# Binder Side Chains Against a HicB-like Antitoxin, Variant by Variant

The target is the HicB-like antitoxin of toxin-antitoxin system domain-containing protein, possibly one domain of it.

Target sequence: MKLTWKRKQGLYQSGENLYLGAWIVGSVGWSPTSRSGQNYEVCCHLPGIRDHLPWSDSQDEAKRTLEKAVQHWLSKIDGEAS

Starting binder sequence: SNERMFRMVKFFAKKAIEYAKQPGKKRDAEKGLTASQNMLKQFKEASPDKEKIKIAEKAVKEAKKAVNN

Predicted complex (target, then binder):
């Protein structure tokens, strides 16, 4: 099972969803509500992650941030859970 | 693979239960339950192994009980 990026659907939607199989595990997108000047928000639906993912200056950077977090989390399943 | 999906269902269900026991972690518990339910659906569609499906269903059922209490 692999991670796949797809554009968000909808007339006024921007950004991309990250899929783990058929499940949307997270997303990235531009948000005007940033207080840091970095406007690309990173959202993750994995438990225990979302509260501390840093915002980014570009969509590509945001995608790398989310992929890194998800791959690290998944490695715990392969390395410790059996 | 089907074995990895099986482990993911159990892992997410376990995390949901763990977070449900922690004050202030109800949102993370709900995320764990949702993840386990989504992965269970995919596992049931892909796997012919009825015994592992029953095990996975039981794990998600226990996680749902823990999160909703």
């Amino acid at each position: 099972m692999k991670l796949t990026w797809k554009r968000k659907q909808g007339l006024y939607q921007s950004g991309e969803n990250l899929y783990l199989g058929a499940w949307i595990v997270g997303s990235v997108g531009w948000s005007p509500t940033s207080r840091s000047g970095q406007n690309y928000e990173v959202c993750c639906h994995l438990p225990g992650i979302r509260d501390h993912l840093p915002w980014s200056d570009s969509q590509d950077e945001a995608k790398r941030t989310l992929e890194k977090a998800v791959q690290h989390w998944l490695s715990k399943i392969d390395g410790e859970a059996s | 693979s089907n074995e990895r999906m099986f482990r993911m269902v159990k892992f997410f269900a376990k995390k949901a239960i763990e977070y449900a026991k922690q004050p202030g972690k109800k949102r993370d518990a709900e995320k764990g339950l949702t993840a386990s339910q989504n992965m269970l659906k995919q596992f049931k569609e892909a796997s012919p192994d009825k015994e592992k499906i029953k095990i996975a269903e039981k794990a998600v059922k226990e996680a749902k009980k823990a999160v909703n209490n």

Every structure and every outcome below is a prediction model's opinion of the interface, not a laboratory measurement.

## 1. M5V with D28Q

Should the double swap M5V and D28Q be avoided?

Result: No, it is predicted to boost binding, and both swaps are carried forward. On the binder's helix 1, V5 still touches target M1, as M5 did. On helix 2, Q28 keeps the side-chain hydrogen bond to the backbone of target G48. The one gain is elsewhere: binder M39 now also packs against target W23. Since the swaps arrive together, neither can be credited alone.

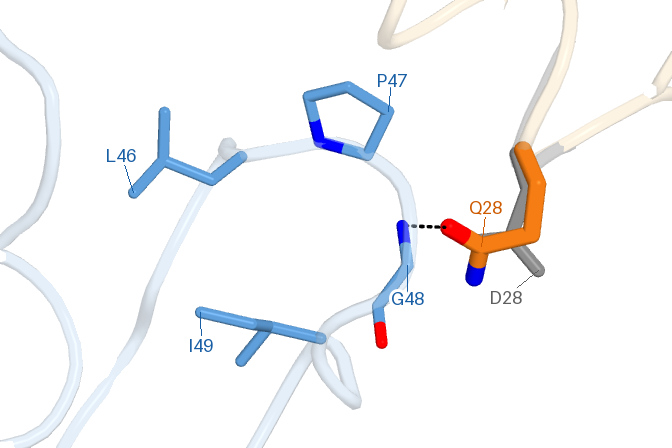
Close-up of D28Q near target residues L46, P47, G48 and I49, with the old side chain gray, the new one orange and the target blue. Each close-up shows one of several predicted models, with close polar atoms joined by dashes; the text goes by what most predictions agree on, which may be fewer bonds.

## 2. R4F with Y19R

Does combining R4F and Y19R reduce the binder's affinity for the target?

Result: Yes, predicted affinity falls by a large margin, so the parent sequence stays. Both positions are on helix 1. R4 forms a salt bridge with target D78, and Y19 rests on target P47 and G48. The variant has no reliably modelled pose, so its new contacts can't be read. Phenylalanine cannot pair with an acid, and arginine lacks tyrosine's aromatic ring; either loss may matter, and this pair doesn't separate them.

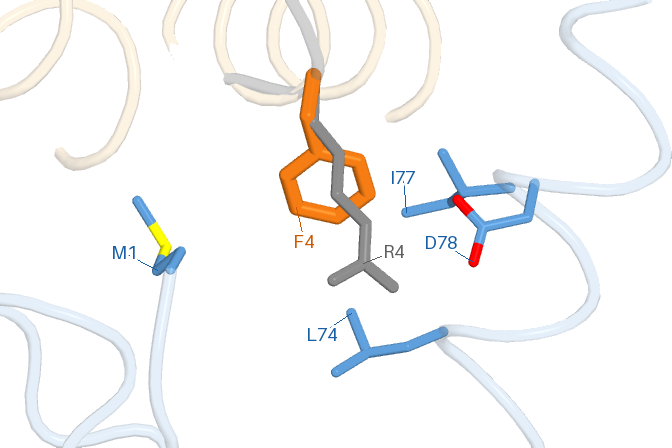
Close-up of R4F, laid onto the earlier design's pose, with target residues M1, L74, I77 and D78.

## 3. K31N

Would replacing the parent sequence with the K31N variant improve our hit against the target?

Result: No, it is a large predicted setback, and the parent is kept. K31, on helix 2, does several jobs: it packs on target H45, L46 and P47, hydrogen-bonds to the backbone of C44, L46 and I49, and forms a salt bridge with D51. Asparagine is shorter and uncharged, so it probably can't replace that set. The model gives no trustworthy placement for N31.

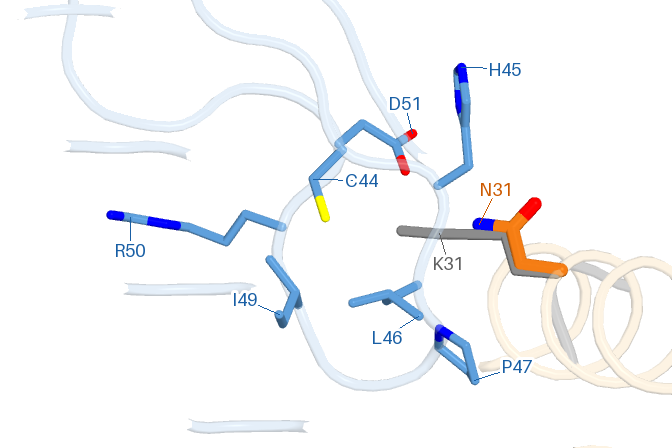
Close-up of K31N, laid onto the earlier design's pose, with target residues C44, H45, L46, P47, I49, R50 and D51.

## 4. A35S

Would A35S likely compromise the binder's hold on the target?

Result: Yes, the hold is predicted to weaken, and the parent remains. A35 sits on helix 2 against target W23. Serine is only slightly larger but brings a polar hydroxyl to an aromatic neighbor, which may be the problem. The pose of the variant is uncertain, so this stays a tentative reading.

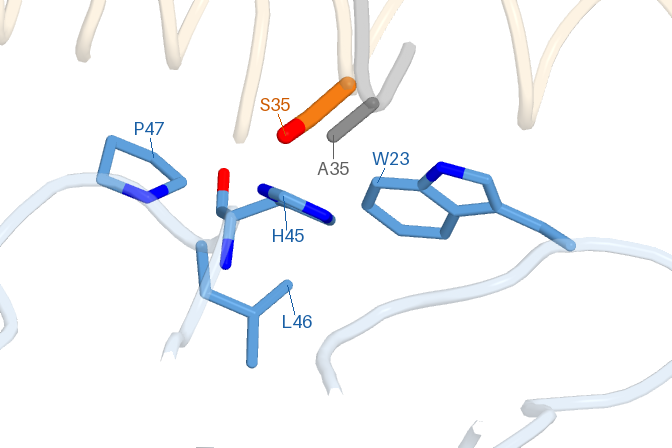
Close-up of A35S with target residues W23, H45, L46 and P47.

## 5. R4K with Q42H

How does the pair R4K and Q42H look for binding?

Result: Poor; binding is predicted to deteriorate, and the parent stands. On helix 1, K4 retains the salt bridge to target D78 that R4 makes. On helix 2, Q42 packs on target G21 and A22 and hydrogen-bonds to the backbone of L20 and A22; H42 gives all that up and packs on M1 instead. The visible loss is at position 42, though the pairing leaves the cause unproven.

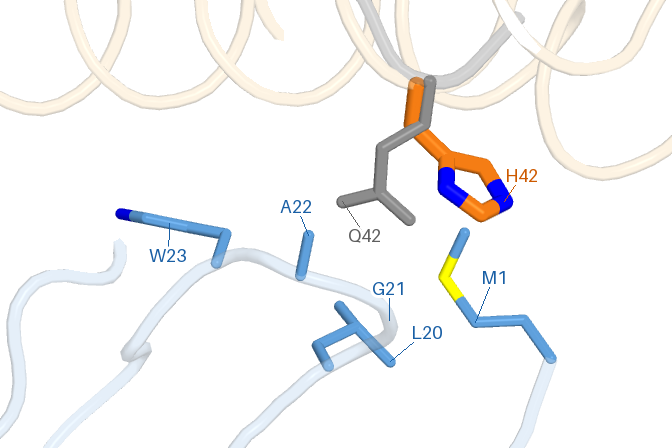
Close-up of Q42H with target residues M1, L20, G21, A22 and W23.

## 6. K31L

How does K31L alter the way the binder recognizes the target?

Result: Recognition is predicted to worsen, so the swap is dropped. This helix 2 position normally pairs with target D51 and hydrogen-bonds to the backbone of C44, L46 and I49. Leucine is greasy enough to suit L46 and P47, but it has no charge or hydrogen-bonding group at its tip. Losing those polar links is a likely reason, although the model is unsure where L31 goes.

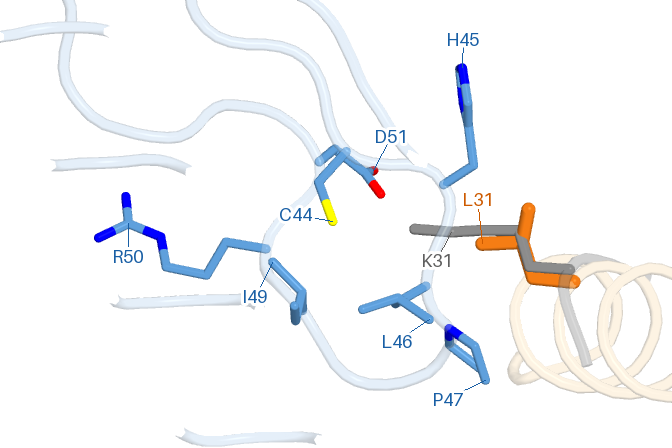
Close-up of K31L with target residues C44, H45, L46, P47, I49, R50 and D51.

## 7. Q42K

Should Q42K be avoided?

Result: Yes, predicted binding drops sharply, and the parent is unchanged. Q42 sits on helix 2 beside target G21 and A22, with hydrogen bonds to the backbone of L20 and A22. Lysine is also long and polar, but it carries a positive charge, which may be poorly suited to this spot. No dependable pose emerges to show what K42 would do.

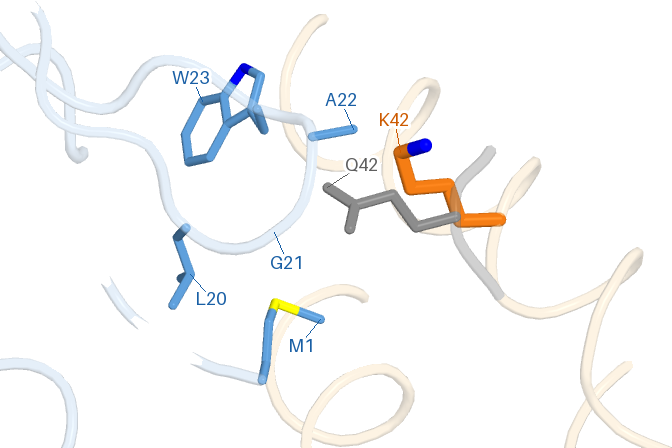
Close-up of Q42K with target residues M1, L20, G21, A22 and W23.

## 8. R27W with K31S

Does the double swap R27W and K31S reduce the binder's affinity for the target?

Result: Yes, affinity is predicted to decrease, and neither swap is kept. Both residues are on helix 2, and both form salt bridges with target D51 in the parent. W27 has only marginal contact with D51, while S31 keeps just the packing on P47. Binder Q28 also loses its hydrogen bond to the backbone of G48. Two positive charges facing an acid are gone, a plausible shared cause that can't be divided between them.

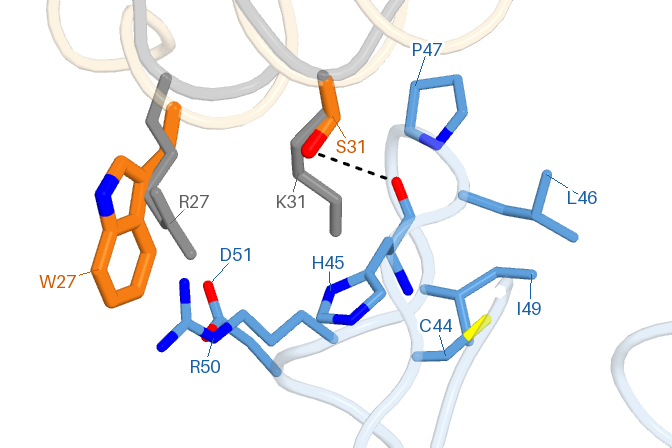
Close-up of K31S and R27W with target residues C44, H45, L46, P47, I49, R50 and D51.

## 9. Y19T

Would replacing the parent sequence with the Y19T variant improve our hit against the target?

Result: No, a large setback is predicted, and Y19 stays. This residue, on helix 1, lays its ring against target P47 and G48. Threonine is small and not aromatic, so it probably covers much less of that surface. The modelled pose is too uncertain to list any replacement contacts.

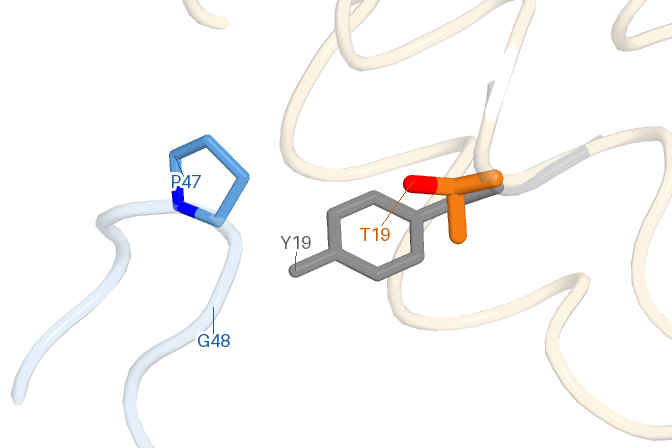
Close-up of Y19T with target residues P47 and G48.

## 10. K31D with A35I

Would K31D together with A35I likely compromise the binder's hold on the target?

Result: Yes, a severe weakening is predicted, and the parent holds its place. Both swaps fall on helix 2. K31D puts a negative charge where K31 had paired with target D51, so attraction probably turns into repulsion. A35I adds bulk beside target W23. Neither new residue is placed with confidence, and the variant can't say which swap costs more.

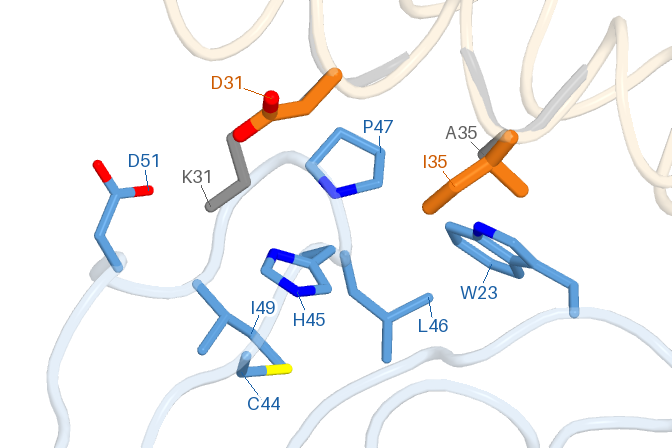
Close-up of K31D and A35I, laid onto the earlier design's pose, with target residues W23, C44, H45, L46, P47, I49 and D51.

## 11. Q42M

How does Q42M look for binding?

Result: Poor; binding is predicted to weaken, and Q42 is retained. Methionine is about as long as glutamine and still packs on target G21. It loses the contact with A22 and the hydrogen bonds to the backbone of L20 and A22. Nearby on the binder, M39 also lets go of target M1. The missing polar group is the likeliest explanation.

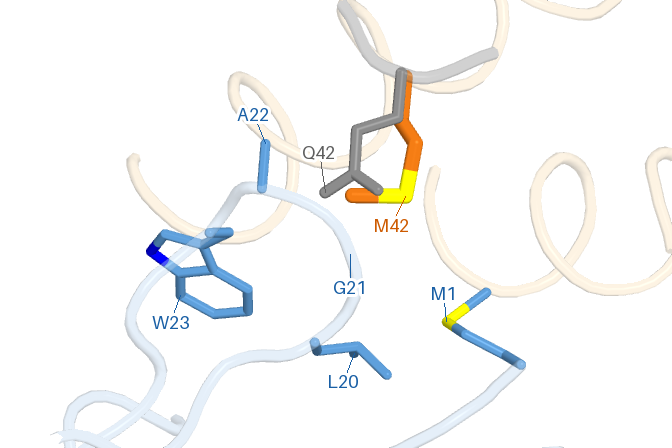
Close-up of Q42M with target residues M1, L20, G21, A22 and W23.

## 12. G32E

How does G32E alter the way the binder recognizes the target?

Result: Recognition is predicted to become far worse, and the swap is discarded. G32, on helix 2, only just reaches target P47, so there is little contact to lose. The trouble more likely comes from what is added: a larger, negatively charged side chain close to the target. The model doesn't settle on a pose, so this remains a guess.

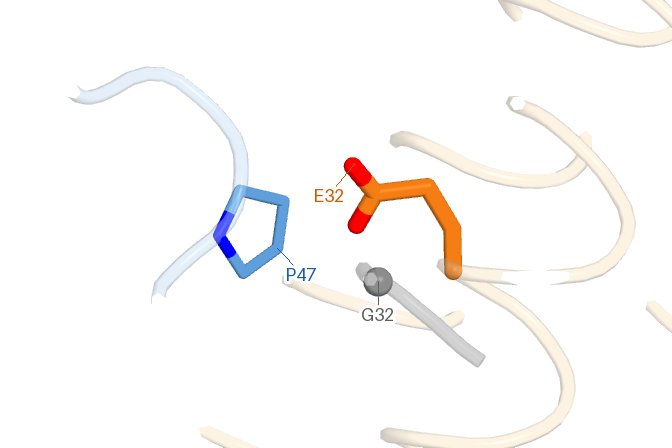
Close-up of G32E with target residue P47.

## 13. K31I with Q42E

Should K31I combined with Q42E be avoided?

Result: Yes, predicted binding drops heavily, and the parent continues. Both swaps are on helix 2. Isoleucine can't replace K31's salt bridge with target D51 or its hydrogen bonds. Q42E keeps a similar size but adds a negative charge where neutral Q42 bonds to the backbone of target L20 and A22. No clear pose results, and the two effects can't be separated.

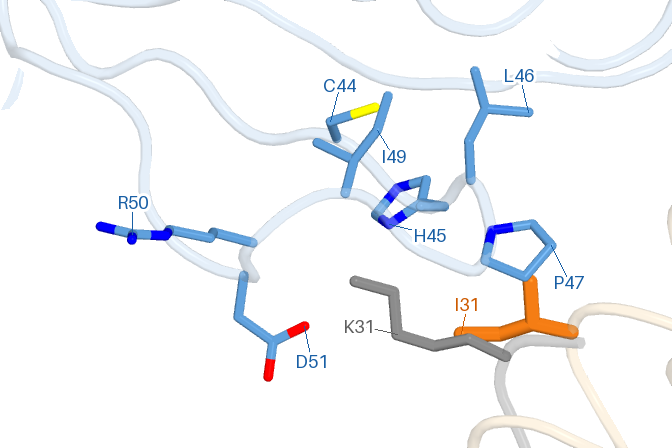
Close-up of K31I with target residues C44, H45, L46, P47, I49, R50 and D51.

## 14. F12Y

Does F12Y reduce the binder's affinity for the target?

Result: Yes, affinity is predicted to decrease, so F12 stays. On helix 1, Y12 still packs on target P47 and W73, and it gains packing on I77 and a hydrogen bond to W73. It loses L46, however. Elsewhere, binder F11 leaves W73, and Q42 loses its packing on G21 and its hydrogen bond to the backbone of A22. The added hydroxyl probably disturbs a greasy contact, outweighing several small gains.

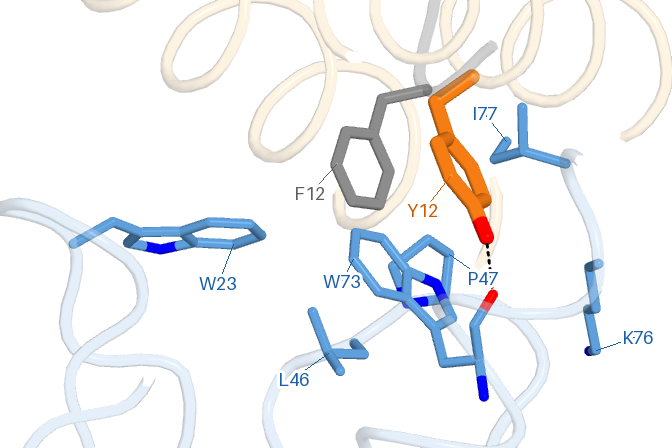
Close-up of F12Y with target residues W23, L46, P47, W73, K76 and I77.

## 15. R7A with F11L

Would replacing the parent sequence with the R7A and F11L variant improve our hit against the target?

Result: No, a setback is predicted, and the parent is kept. Both swaps are on helix 1. A7 still touches target A81 but loses R7's salt bridge with D78. L11 keeps I77 but gives up W73 and E80. Binder F12 gains W23 and loses L46, while M8 loses I77. Lost charge and lost aromatic surface may both contribute.

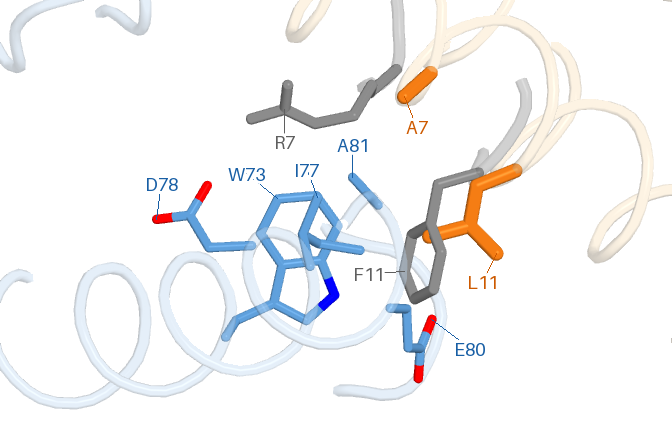
Close-up of F11L and R7A with target residues W73, I77, D78, E80 and A81.

## 16. Q28D

Would Q28D likely compromise the binder's hold on the target?

Result: Unlikely; the hold is predicted to tighten, and D28 is carried forward. This restores the starting residue on helix 2. Both side chains hydrogen-bond to the backbone of target G48, so the contacts don't explain the preference. It does suggest that the gain from the earlier M5V and D28Q pair owed more to V5 than to Q28.

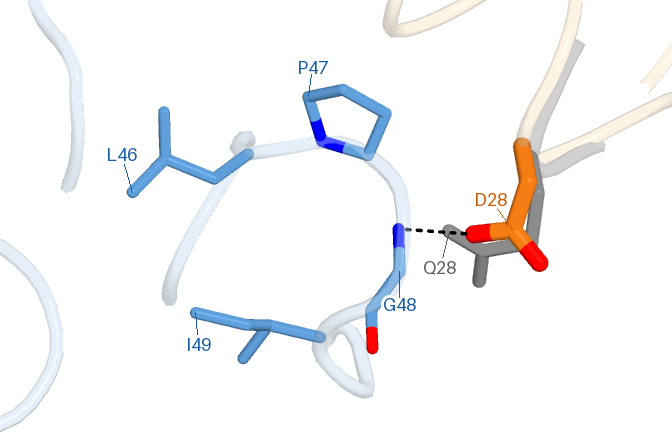
Close-up of Q28D with target residues L46, P47, G48 and I49.

## 17. K15R

How does K15R look for binding?

Result: Poor; binding is predicted to deteriorate, and K15 remains. On helix 1, K15 only grazes target W73. R15 forms a new salt bridge with target E80, which would ordinarily seem helpful. The contacts therefore don't explain the result, a reminder that one added interaction doesn't guarantee a better complex.

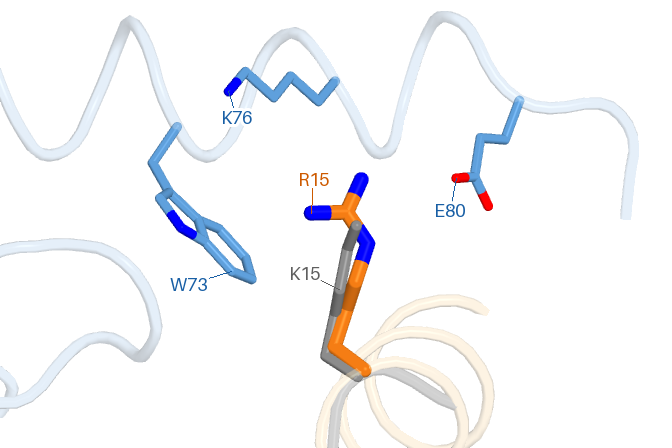
Close-up of K15R with target residues W73, K76 and E80.

## 18. D28E with N38L

How does the pair D28E and N38L alter the way the binder recognizes the target?

Result: Recognition is predicted to worsen greatly, and the parent is unchanged. Both residues are on helix 2. D28 hydrogen-bonds to the backbone of target G48; glutamate keeps the charge but is longer, which may upset the fit. N38 packs on target W23, and leucine replaces its polar group with a greasy one. Without a confident pose, neither swap can be singled out.

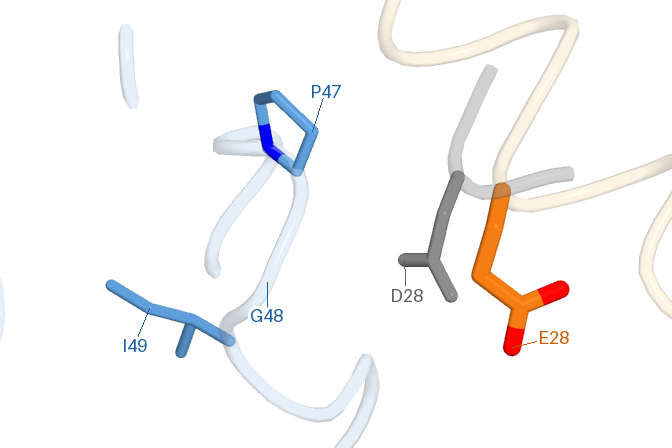
Close-up of D28E with target residues P47, G48 and I49.

## 19. A35G

Should A35G be avoided?

Result: No, it is predicted to boost binding by a large margin, and G35 is carried forward. On helix 2, G35 barely meets target W23, where A35 had packed. In exchange, F12 on helix 1 now packs on W23. Removing a small side chain may make room for that larger aromatic one, though this single exchange may not account for the whole gain.

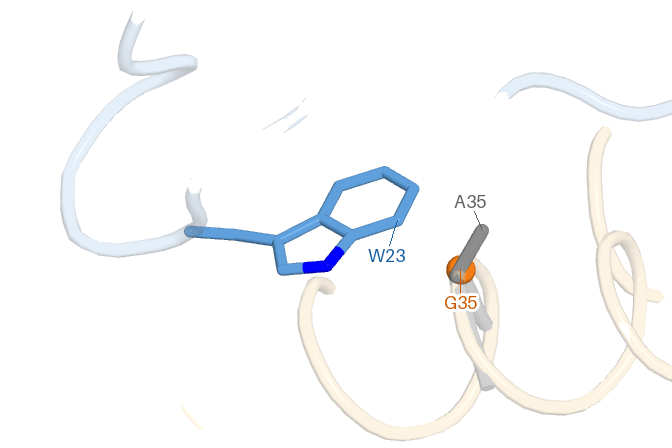
Close-up of A35G with target residue W23.

## The best design

The overall best is this last variant, which differs from the starting binder by M5V and A35G and is predicted to bind far better.

Final binder sequence: SNERVFRMVKFFAKKAIEYAKQPGKKRDAEKGLTGSQNMLKQFKEASPDKEKIKIAEKAVKEAKKAVNN

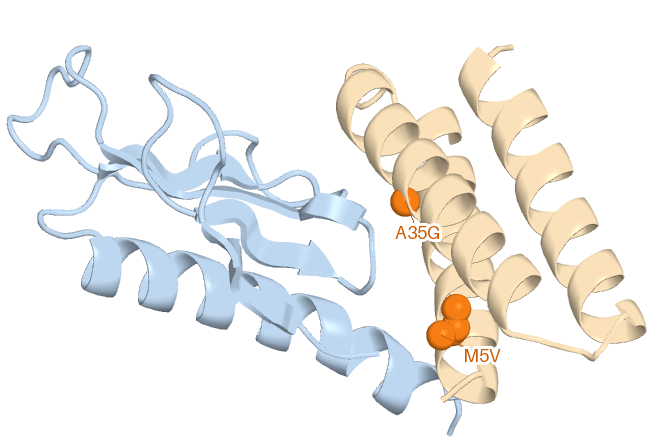
The whole final complex, with the target pale blue, the binder pale orange and the side chains that differ from the start shown as orange spheres.

## What this target wants from a binder

The predictions favor a greasy, aromatic helix 1 face: F11 and F12 against target W73 and its neighbors, and Y19 against P47 and G48. F12 does better without an added hydroxyl, and Y19 should not shrink to threonine. Near the start of that helix, basic residues at 4 and 7 suit target D78, though the losses there came alongside other swaps.

On helix 2, position 31 wants a long, positively charged side chain that can reach both D51 and the nearby backbone; every replacement tried is predicted to be worse. Position 42 wants neutral, polar glutamine, since histidine, lysine, methionine and glutamate all accompany losses. Position 28 favors aspartate over glutamine, with glutamate doubtful because it was tried only in a pair.

Keep the binder small beside target W23 at position 35, where glycine is favored over alanine and alanine over serine. Avoid bulk and negative charge at position 32. Finally, treat a new contact as a clue rather than proof: K15R gains a salt bridge and is still predicted to lose ground.